The target is a RidA family protein from the Terrabacteria group.

Target sequence: MPITKHPQNHGLPWEDSFFFTQALKVGDTIYISGQFSHDDDGTFVGTGDVEAQIRQTYENIKKLLAKHGATIDNVVEEVVFVTDAKAAFQIVADVRKEVYAGLIPPANTLVQVGRLSLGRQLVEIKCVARI

Starting minibinder: EIKLHKGSSKEEVEEAIKELRAILEEAEKAGHKELAALIKDLLDFADYKIDPEAFYAVFEMEEKQLYEEIKELRQ

Co-folded model of the target and the binder:
């Protein structure tokens, strides 16, 4: 029996070419692909600047949530992938404090990886949301 | 400059890669770290041997920033 899938994307060129969905809603769960720091035009933001990358990444997550009628308060789980955990640890925590100010923060994992899809990427954030 | 479009052949992509390698050398000699990092990311996708159409999609995402940074390099 097929399930009903409700896709939303940023509209960026490589979404079709690499064949994935940015934010896929199934029932009351929204599965968000790992996000990084592109702007609305697809331009990479924050080369060499992990804080700028984290902030833009959260903006991109919020945009996908909004396409499904959700907000950051709907995020129940984050996995934060970084290339340098020592450099990123406090910065990730500080930005998360700001992004989720006044809310109950999601479940969280921070993990260091050897390389993300782009060499300029210092961070990628994978989310699951519930509505 | 770099001649890529939707529908570019494998040969056209290979020529674009050659031009990107030349610009990378120029950026490295000049110490233009942002342009060098951008081009290295494009060349990484070439090393993955992705289809010409997929390479164009990656190039299209980077194209505006690439030309802005080339312009900065050559001023």

Every structure and outcome described here is a model's prediction, and none has been measured in an experiment.

Is binding lost with K49→D + Y56→R + Q65→E?

Yes, predicted binding declines sharply. Binder positions 49 and 56 have no lasting target contact before or after. On helix 3, E65 keeps the glutamine's contact with target T43 and adds a salt bridge to R120. Elsewhere, binder F45 and I50 lose target F18, and A57 trades target P13 for F18. The disturbed packing may outweigh the new charge pair. The starting design remains the running best.

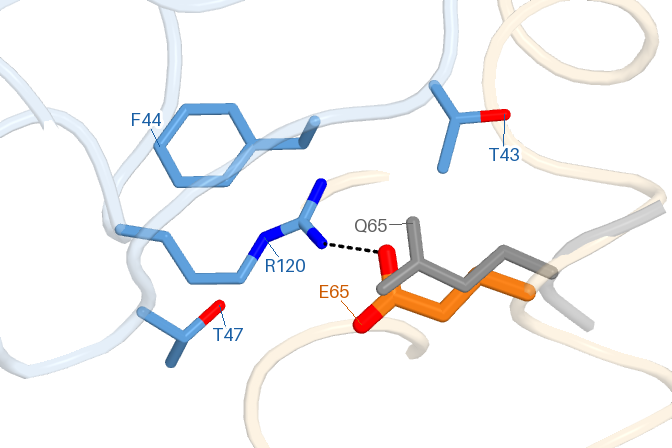
Q65→E near target T43, F44, T47 and R120, with the old side chain gray, the new one orange and target residues blue. Only one of the repeated predictions is pictured each time, with dashes for its possible hydrogen bonds; a bond that most other predictions lack is treated as absent in the text.

Which binds more tightly, the A37→S + E62→R mutant or the running best?

The running best, by a wide predicted margin. Binder A37, on helix 2, rests against target R120, while E62, on helix 3, forms a salt bridge with it. The mutant cannot be placed reliably on the target, plausibly because R62 turns that attraction into repulsion.

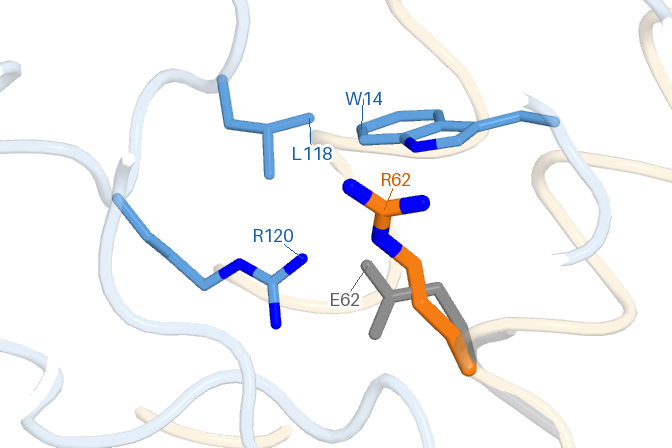
E62→R laid onto the earlier design's pose, with target W14, L118 and R120.

Could you tell me whether D44→P + E53→K + E60→K tends to improve or spoil binding?

It is predicted to spoil it badly. In the running best, D44 pairs with target R115, E53 grazes S17 and E60 lies against P13. The mutant's position is uncertain. Proline removes the charge that suits R115 and may also distort helix 2, though the lysines could share the blame.

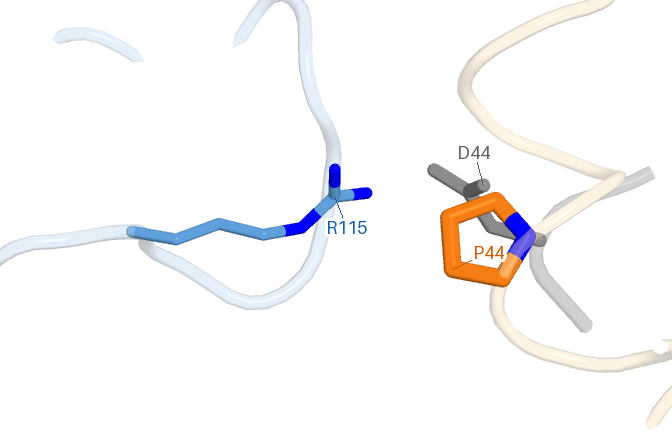
D44→P beside target R115.

Does D41→H + D44→Y + M61→I help, hurt or make no difference?

It hurts predicted binding greatly. Binder D41, on helix 2, nestles against target L118 and R120, hydrogen-bonds to the backbone of G119 and R120, and pairs with R120's charge. Binder M61, on helix 3, covers target L12, P13, W14 and G42. No convincing complex emerges, perhaps because the acids facing target R115 and R120 vanish together.

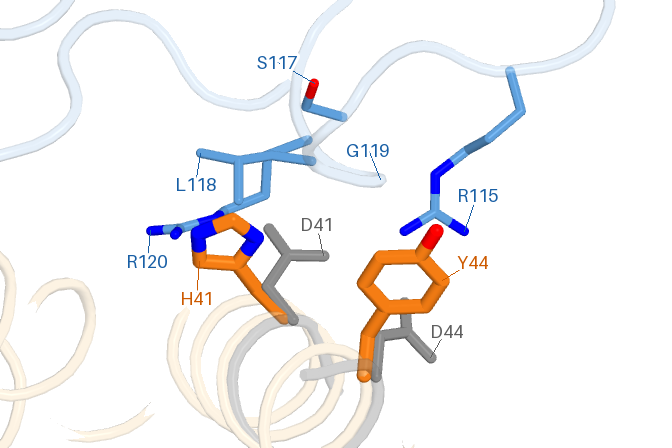
D41→H + D44→Y laid onto the earlier design's pose, with target R115, L118, G119 and R120.

What happens to binding if we go with E34→D + F45→I + E62→K?

It is predicted to get weaker. The shorter D34 loses target T47. On helix 2, binder F45 spans target W14, F18 and L118, whereas I45 reaches only L118. K62 exchanges the salt bridge to target R120 for a hydrogen bond to the G42 backbone, and binder A37 and L38 also leave R120. New hydrogen bonds from binder D44 and Y48 apparently cannot compensate.

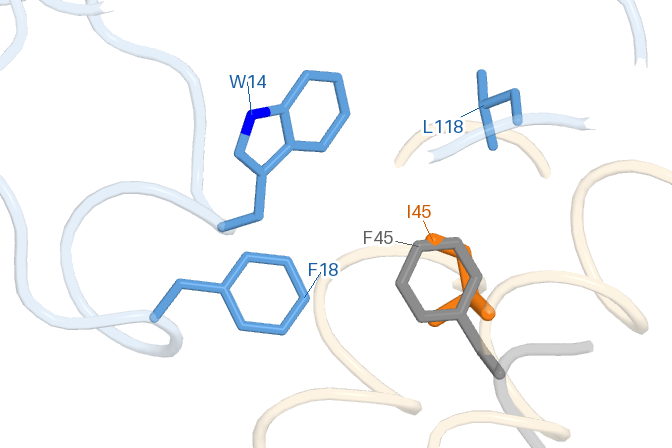
F45→I with target W14, F18 and L118.

Would one expect F45→R + E62→G to bind less well than the running best?

Yes, much weaker binding is expected, and the mutant has no dependable placement. Arginine puts a charge where binder F45 meets the target's nonpolar W14, F18 and L118. Glycine removes a partner for target R120 and may loosen helix 3. Either could account for the loss.

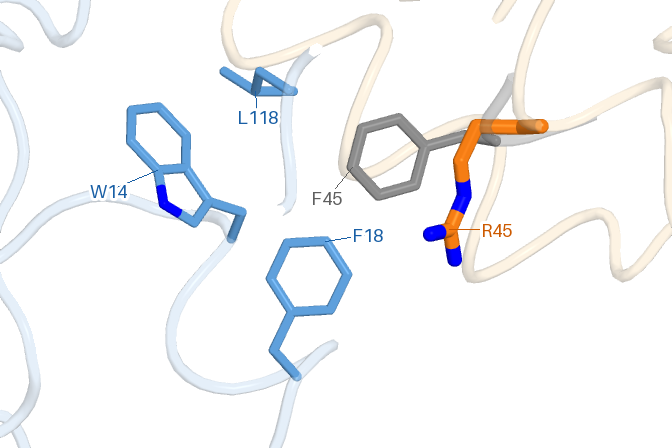
F45→R with target W14, F18 and L118.

Is binding lost with L38→E + E53→N + A57→L?

Yes, computed binding falls steeply. Before the edits, binder L38 leans on target R120, E53 skims S17, and A57 fits against P13 and W14. Leucine may be too large for that spot on helix 3, and glutamate may pack poorly at 38, but the mutant's contacts are too uncertain to tell.

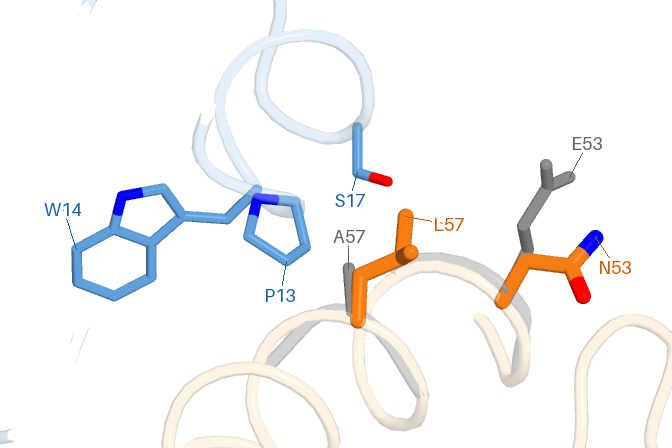
A57→L + E53→N laid onto the earlier design's pose, with target P13, W14 and S17.

Compare D41→N + E60→Y with the running best: which binds more tightly?

The running best is predicted to, by far. Asparagine keeps roughly the shape of binder D41 but lacks its charge, and tyrosine adds bulk beside target P13. The mutant finds no clear resting place. This suggests that the salt bridge to target R120 matters, although the edits are not tested separately.

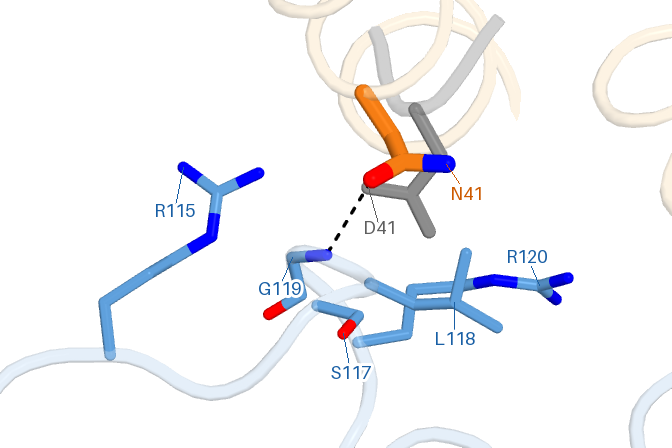
D41→N with target R115, S117, L118, G119 and R120.

Does K3→H + Q65→K tend to improve binding or spoil it?

It is predicted to improve it. Binder position 3 stays out of steady contact. K65 lies against target T43 as the glutamine does, and the backbone of binder M61 gains a hydrogen bond to T43, which may seat helix 3 better. Both edits are carried into the new running best.

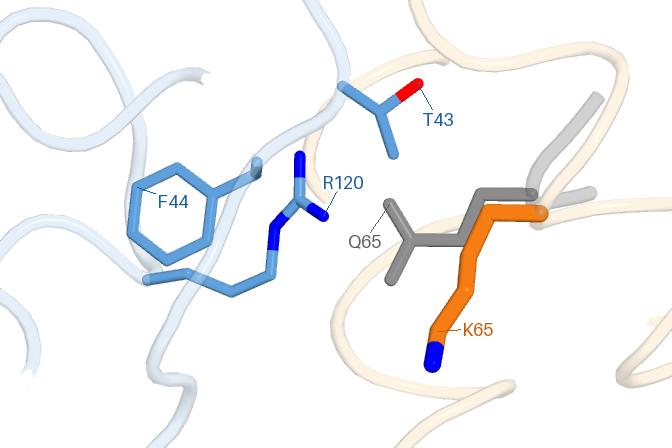
Q65→K with target T43, F44 and R120.

How does E1→G + I50→V + P52→S rate: helpful, harmful or neutral?

Helpful to predicted binding. Binder positions 1 and 52 make no consistent target contact in either form. In the loop before helix 3, the smaller V50 still meets target F18, while binder E62 gains a hydrogen bond to the backbone of target F44. The helix may have settled differently, but no single edit can be credited. All three join the running best.

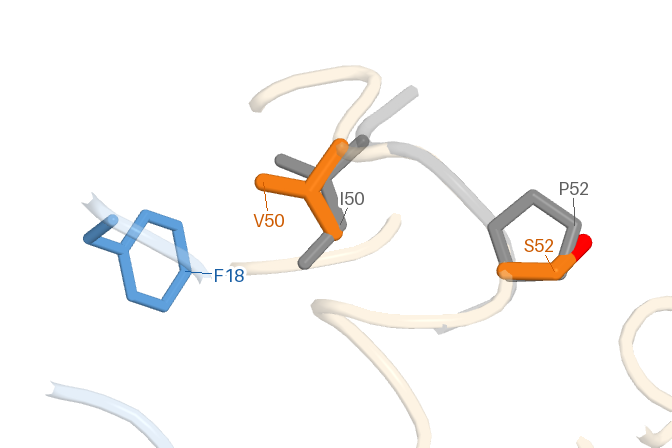
I50→V + P52→S with target F18.

What happens to binding with D41→F + V50→A?

Modelled binding gets much weaker, and the binder sits differently on the target. F41 lies against target W14 and F18 instead of bonding to G119 and R120, and A50 loses the valine's contact with F18. A phenyl ring cannot reproduce aspartate's polar bonds, which may explain the move.

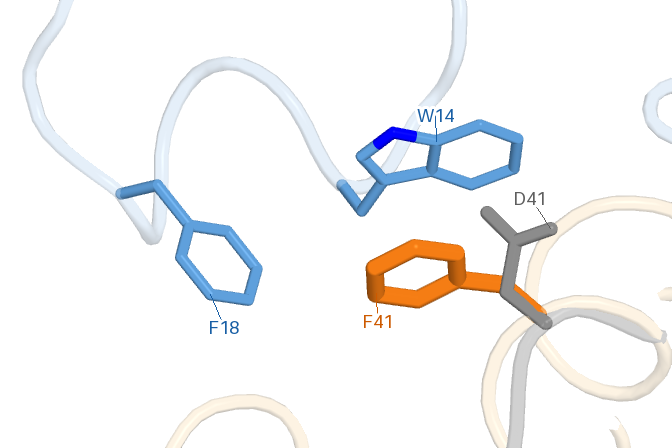
D41→F with target W14 and F18, the old binder laid onto the new pose.

Would one anticipate weaker binding from D41→S + E60→W + M61→Y?

Yes, far weaker binding is predicted, with no trustworthy bound arrangement. Serine cannot replace binder D41's salt bridge to target R120. The large rings may also crowd the surface where binder E60 meets target P13 and M61 meets P13, W14 and G42.

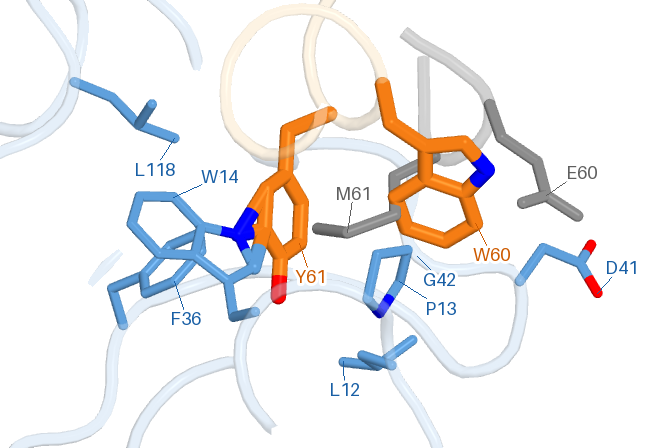
M61→Y + E60→W with target residues including L12, P13, W14 and G42.

Is binding lost with L38→E + A54→V + E62→Y?

Yes, it is predicted to drop substantially. Binder E38 only brushes target R120 despite its complementary charge, so leucine's packing seems more useful there. Y62 gives up both the R120 salt bridge and the hydrogen bond to target F44. On helix 3, V54 keeps target F18, but binder V50 loses it, and A57 and M61 lose target P13.

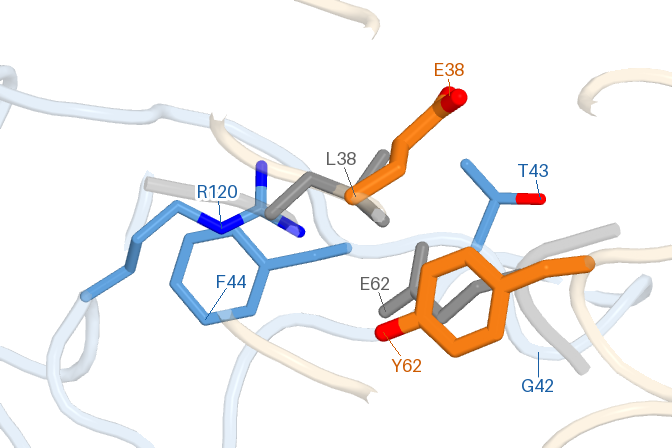
E62→Y + L38→E with target G42, T43, F44 and R120.

Which holds the target more tightly, F45→M + V50→I + A54→M or the running best?

The running best, according to the prediction. Binder F45 presses against target F18 and L118, whereas M45 merely grazes S117 and L118. M54 retains F18, but I50 does not, and binder A57 slips off target P13 and W14. A flexible methionine may fill this patch less well than a broad ring.

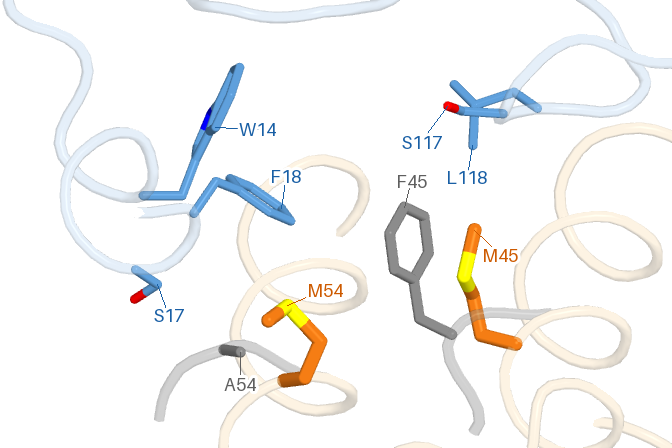
F45→M + A54→M with target W14, S17, F18, S117 and L118.

Could you say whether V58→Y + E60→W + K65→L improves or spoils binding?

It is expected to spoil it severely. In the running best, these helix 3 residues touch target F18, P13 and T43, respectively. The mutant's placement is unresolved. Tyrosine and tryptophan offer more nonpolar surface, but their bulk may keep the helix from lying close.

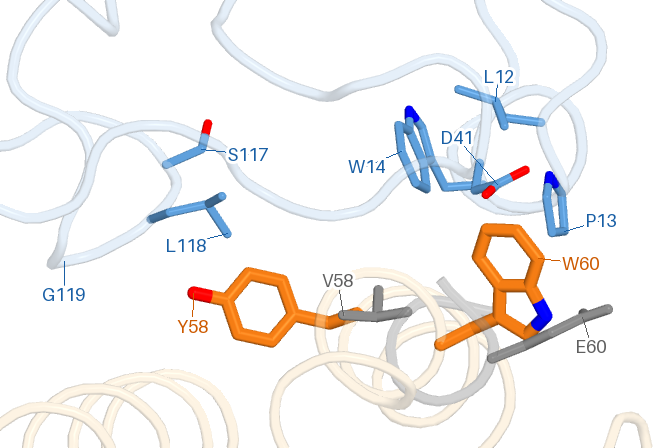
E60→W + V58→Y with target residues including P13, W14 and L118.

Does Y48→D + V50→R + E53→Y help, hurt or leave things unchanged?

It hurts computed binding considerably. On helix 2, binder Y48 hydrogen-bonds to target R115 and the S117 backbone. D48 holds neither, probably because it is too short. The charged R50 loses valine's nonpolar contact with target F18, and binder F45 and A54 lose that ring too. Y53, like the glutamate, only skims target S17.

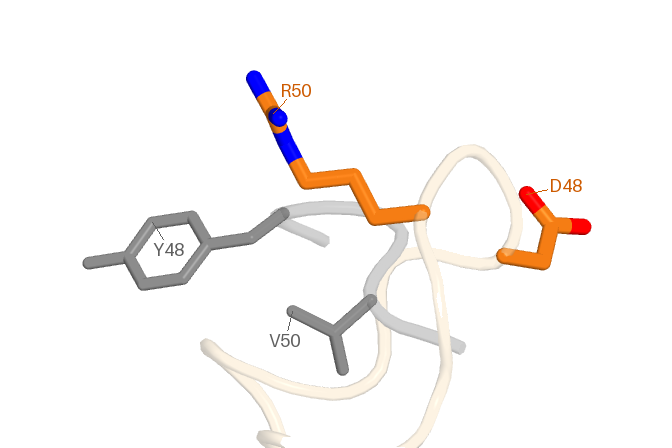
Y48→D + V50→R, with the old binder laid onto the new pose and no target residue near enough to draw.

What happens if we go with E34→Y + A54→W + M61→N?

Predicted binding becomes far weaker. Binder Y34 makes fuller contact with target T47 than glutamate does, and W54 still meets F18. However, N61 keeps target W14 and G42 while losing P13 and the hydrogen bond to T43. Binder V50 also leaves F18, and A57 leaves P13, perhaps because tryptophan props the surfaces apart.

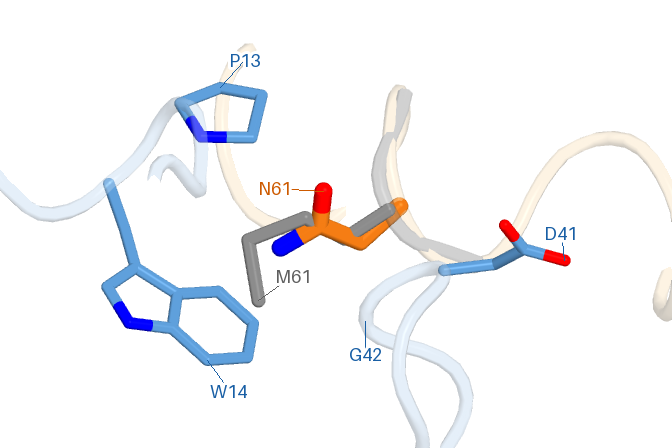
M61→N with target P13, W14, D41 and G42.

Would one expect E15→A + M61→P + K65→T to bind less well than the running best?

No, better binding is expected. Binder position 15, on helix 1, has no steady contact either way. P61 preserves methionine's contacts with target P13, W14 and G42, along with the backbone hydrogen bond to T43, so its compact nonpolar ring seems to fit. T65 touches T43 more lightly than lysine, and binder E60 loses P13. These contacts do not explain the gain. All three edits are kept.

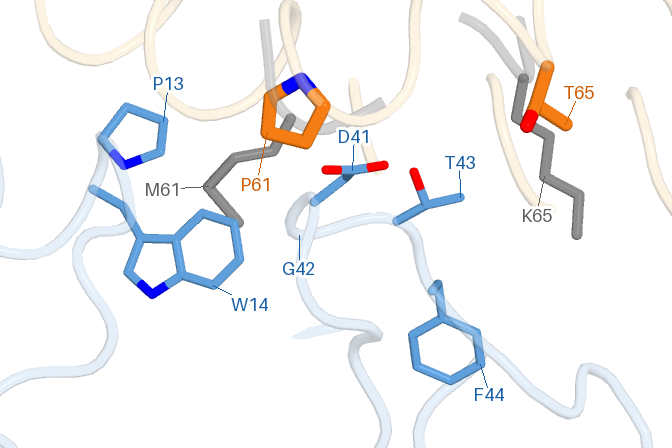
M61→P + K65→T with target P13, W14, G42 and T43.

That mutant is the best design overall and is predicted to bind far better than the start. It carries E1→G + K3→H + E15→A + I50→V + P52→S + M61→P + Q65→T.

Final sequence: GIHLHKGSSKEEVEAAIKELRAILEEAEKAGHKELAALIKDLLDFADYKVDSEAFYAVFEPEEKTLYEEIKELRQ

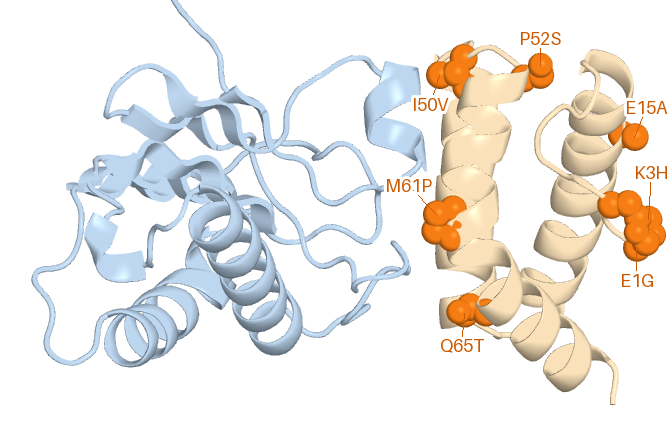
The whole final complex, with the target pale blue, the binder pale orange and side chains that differ from the start as orange spheres.

What does this target want from a binder?

The predictions favor acids facing the target's loop arginines: binder D41 and E62 for R120, and binder D44 for R115. Binder D41 and E62 also hydrogen-bond to the target's backbone. Every mutant that replaces one of these acids fares worse, though always alongside other edits, so individual preferences are inferred. Nearby, nonpolar binder A37 and L38 rest against R120, and Y48 reaches target R115 and S117 with hydrogen bonds.

On the target's nonpolar surface, the predictions favor an aromatic binder F45 against F18 and L118, with small V50, A54 and V58 around F18. Binder A57 meets target P13, and P61 fits against P13, W14 and G42 while its backbone bonds to T43.

They disfavor neutralizing or reversing the key acids, putting charges at binder positions 38, 45 or 50, and adding bulk at 54, 57, 58 or 60. The predicted gains come in mutants that leave those acids and F45 intact while adjusting positions 50, 61 or 65 together with residues outside the interface.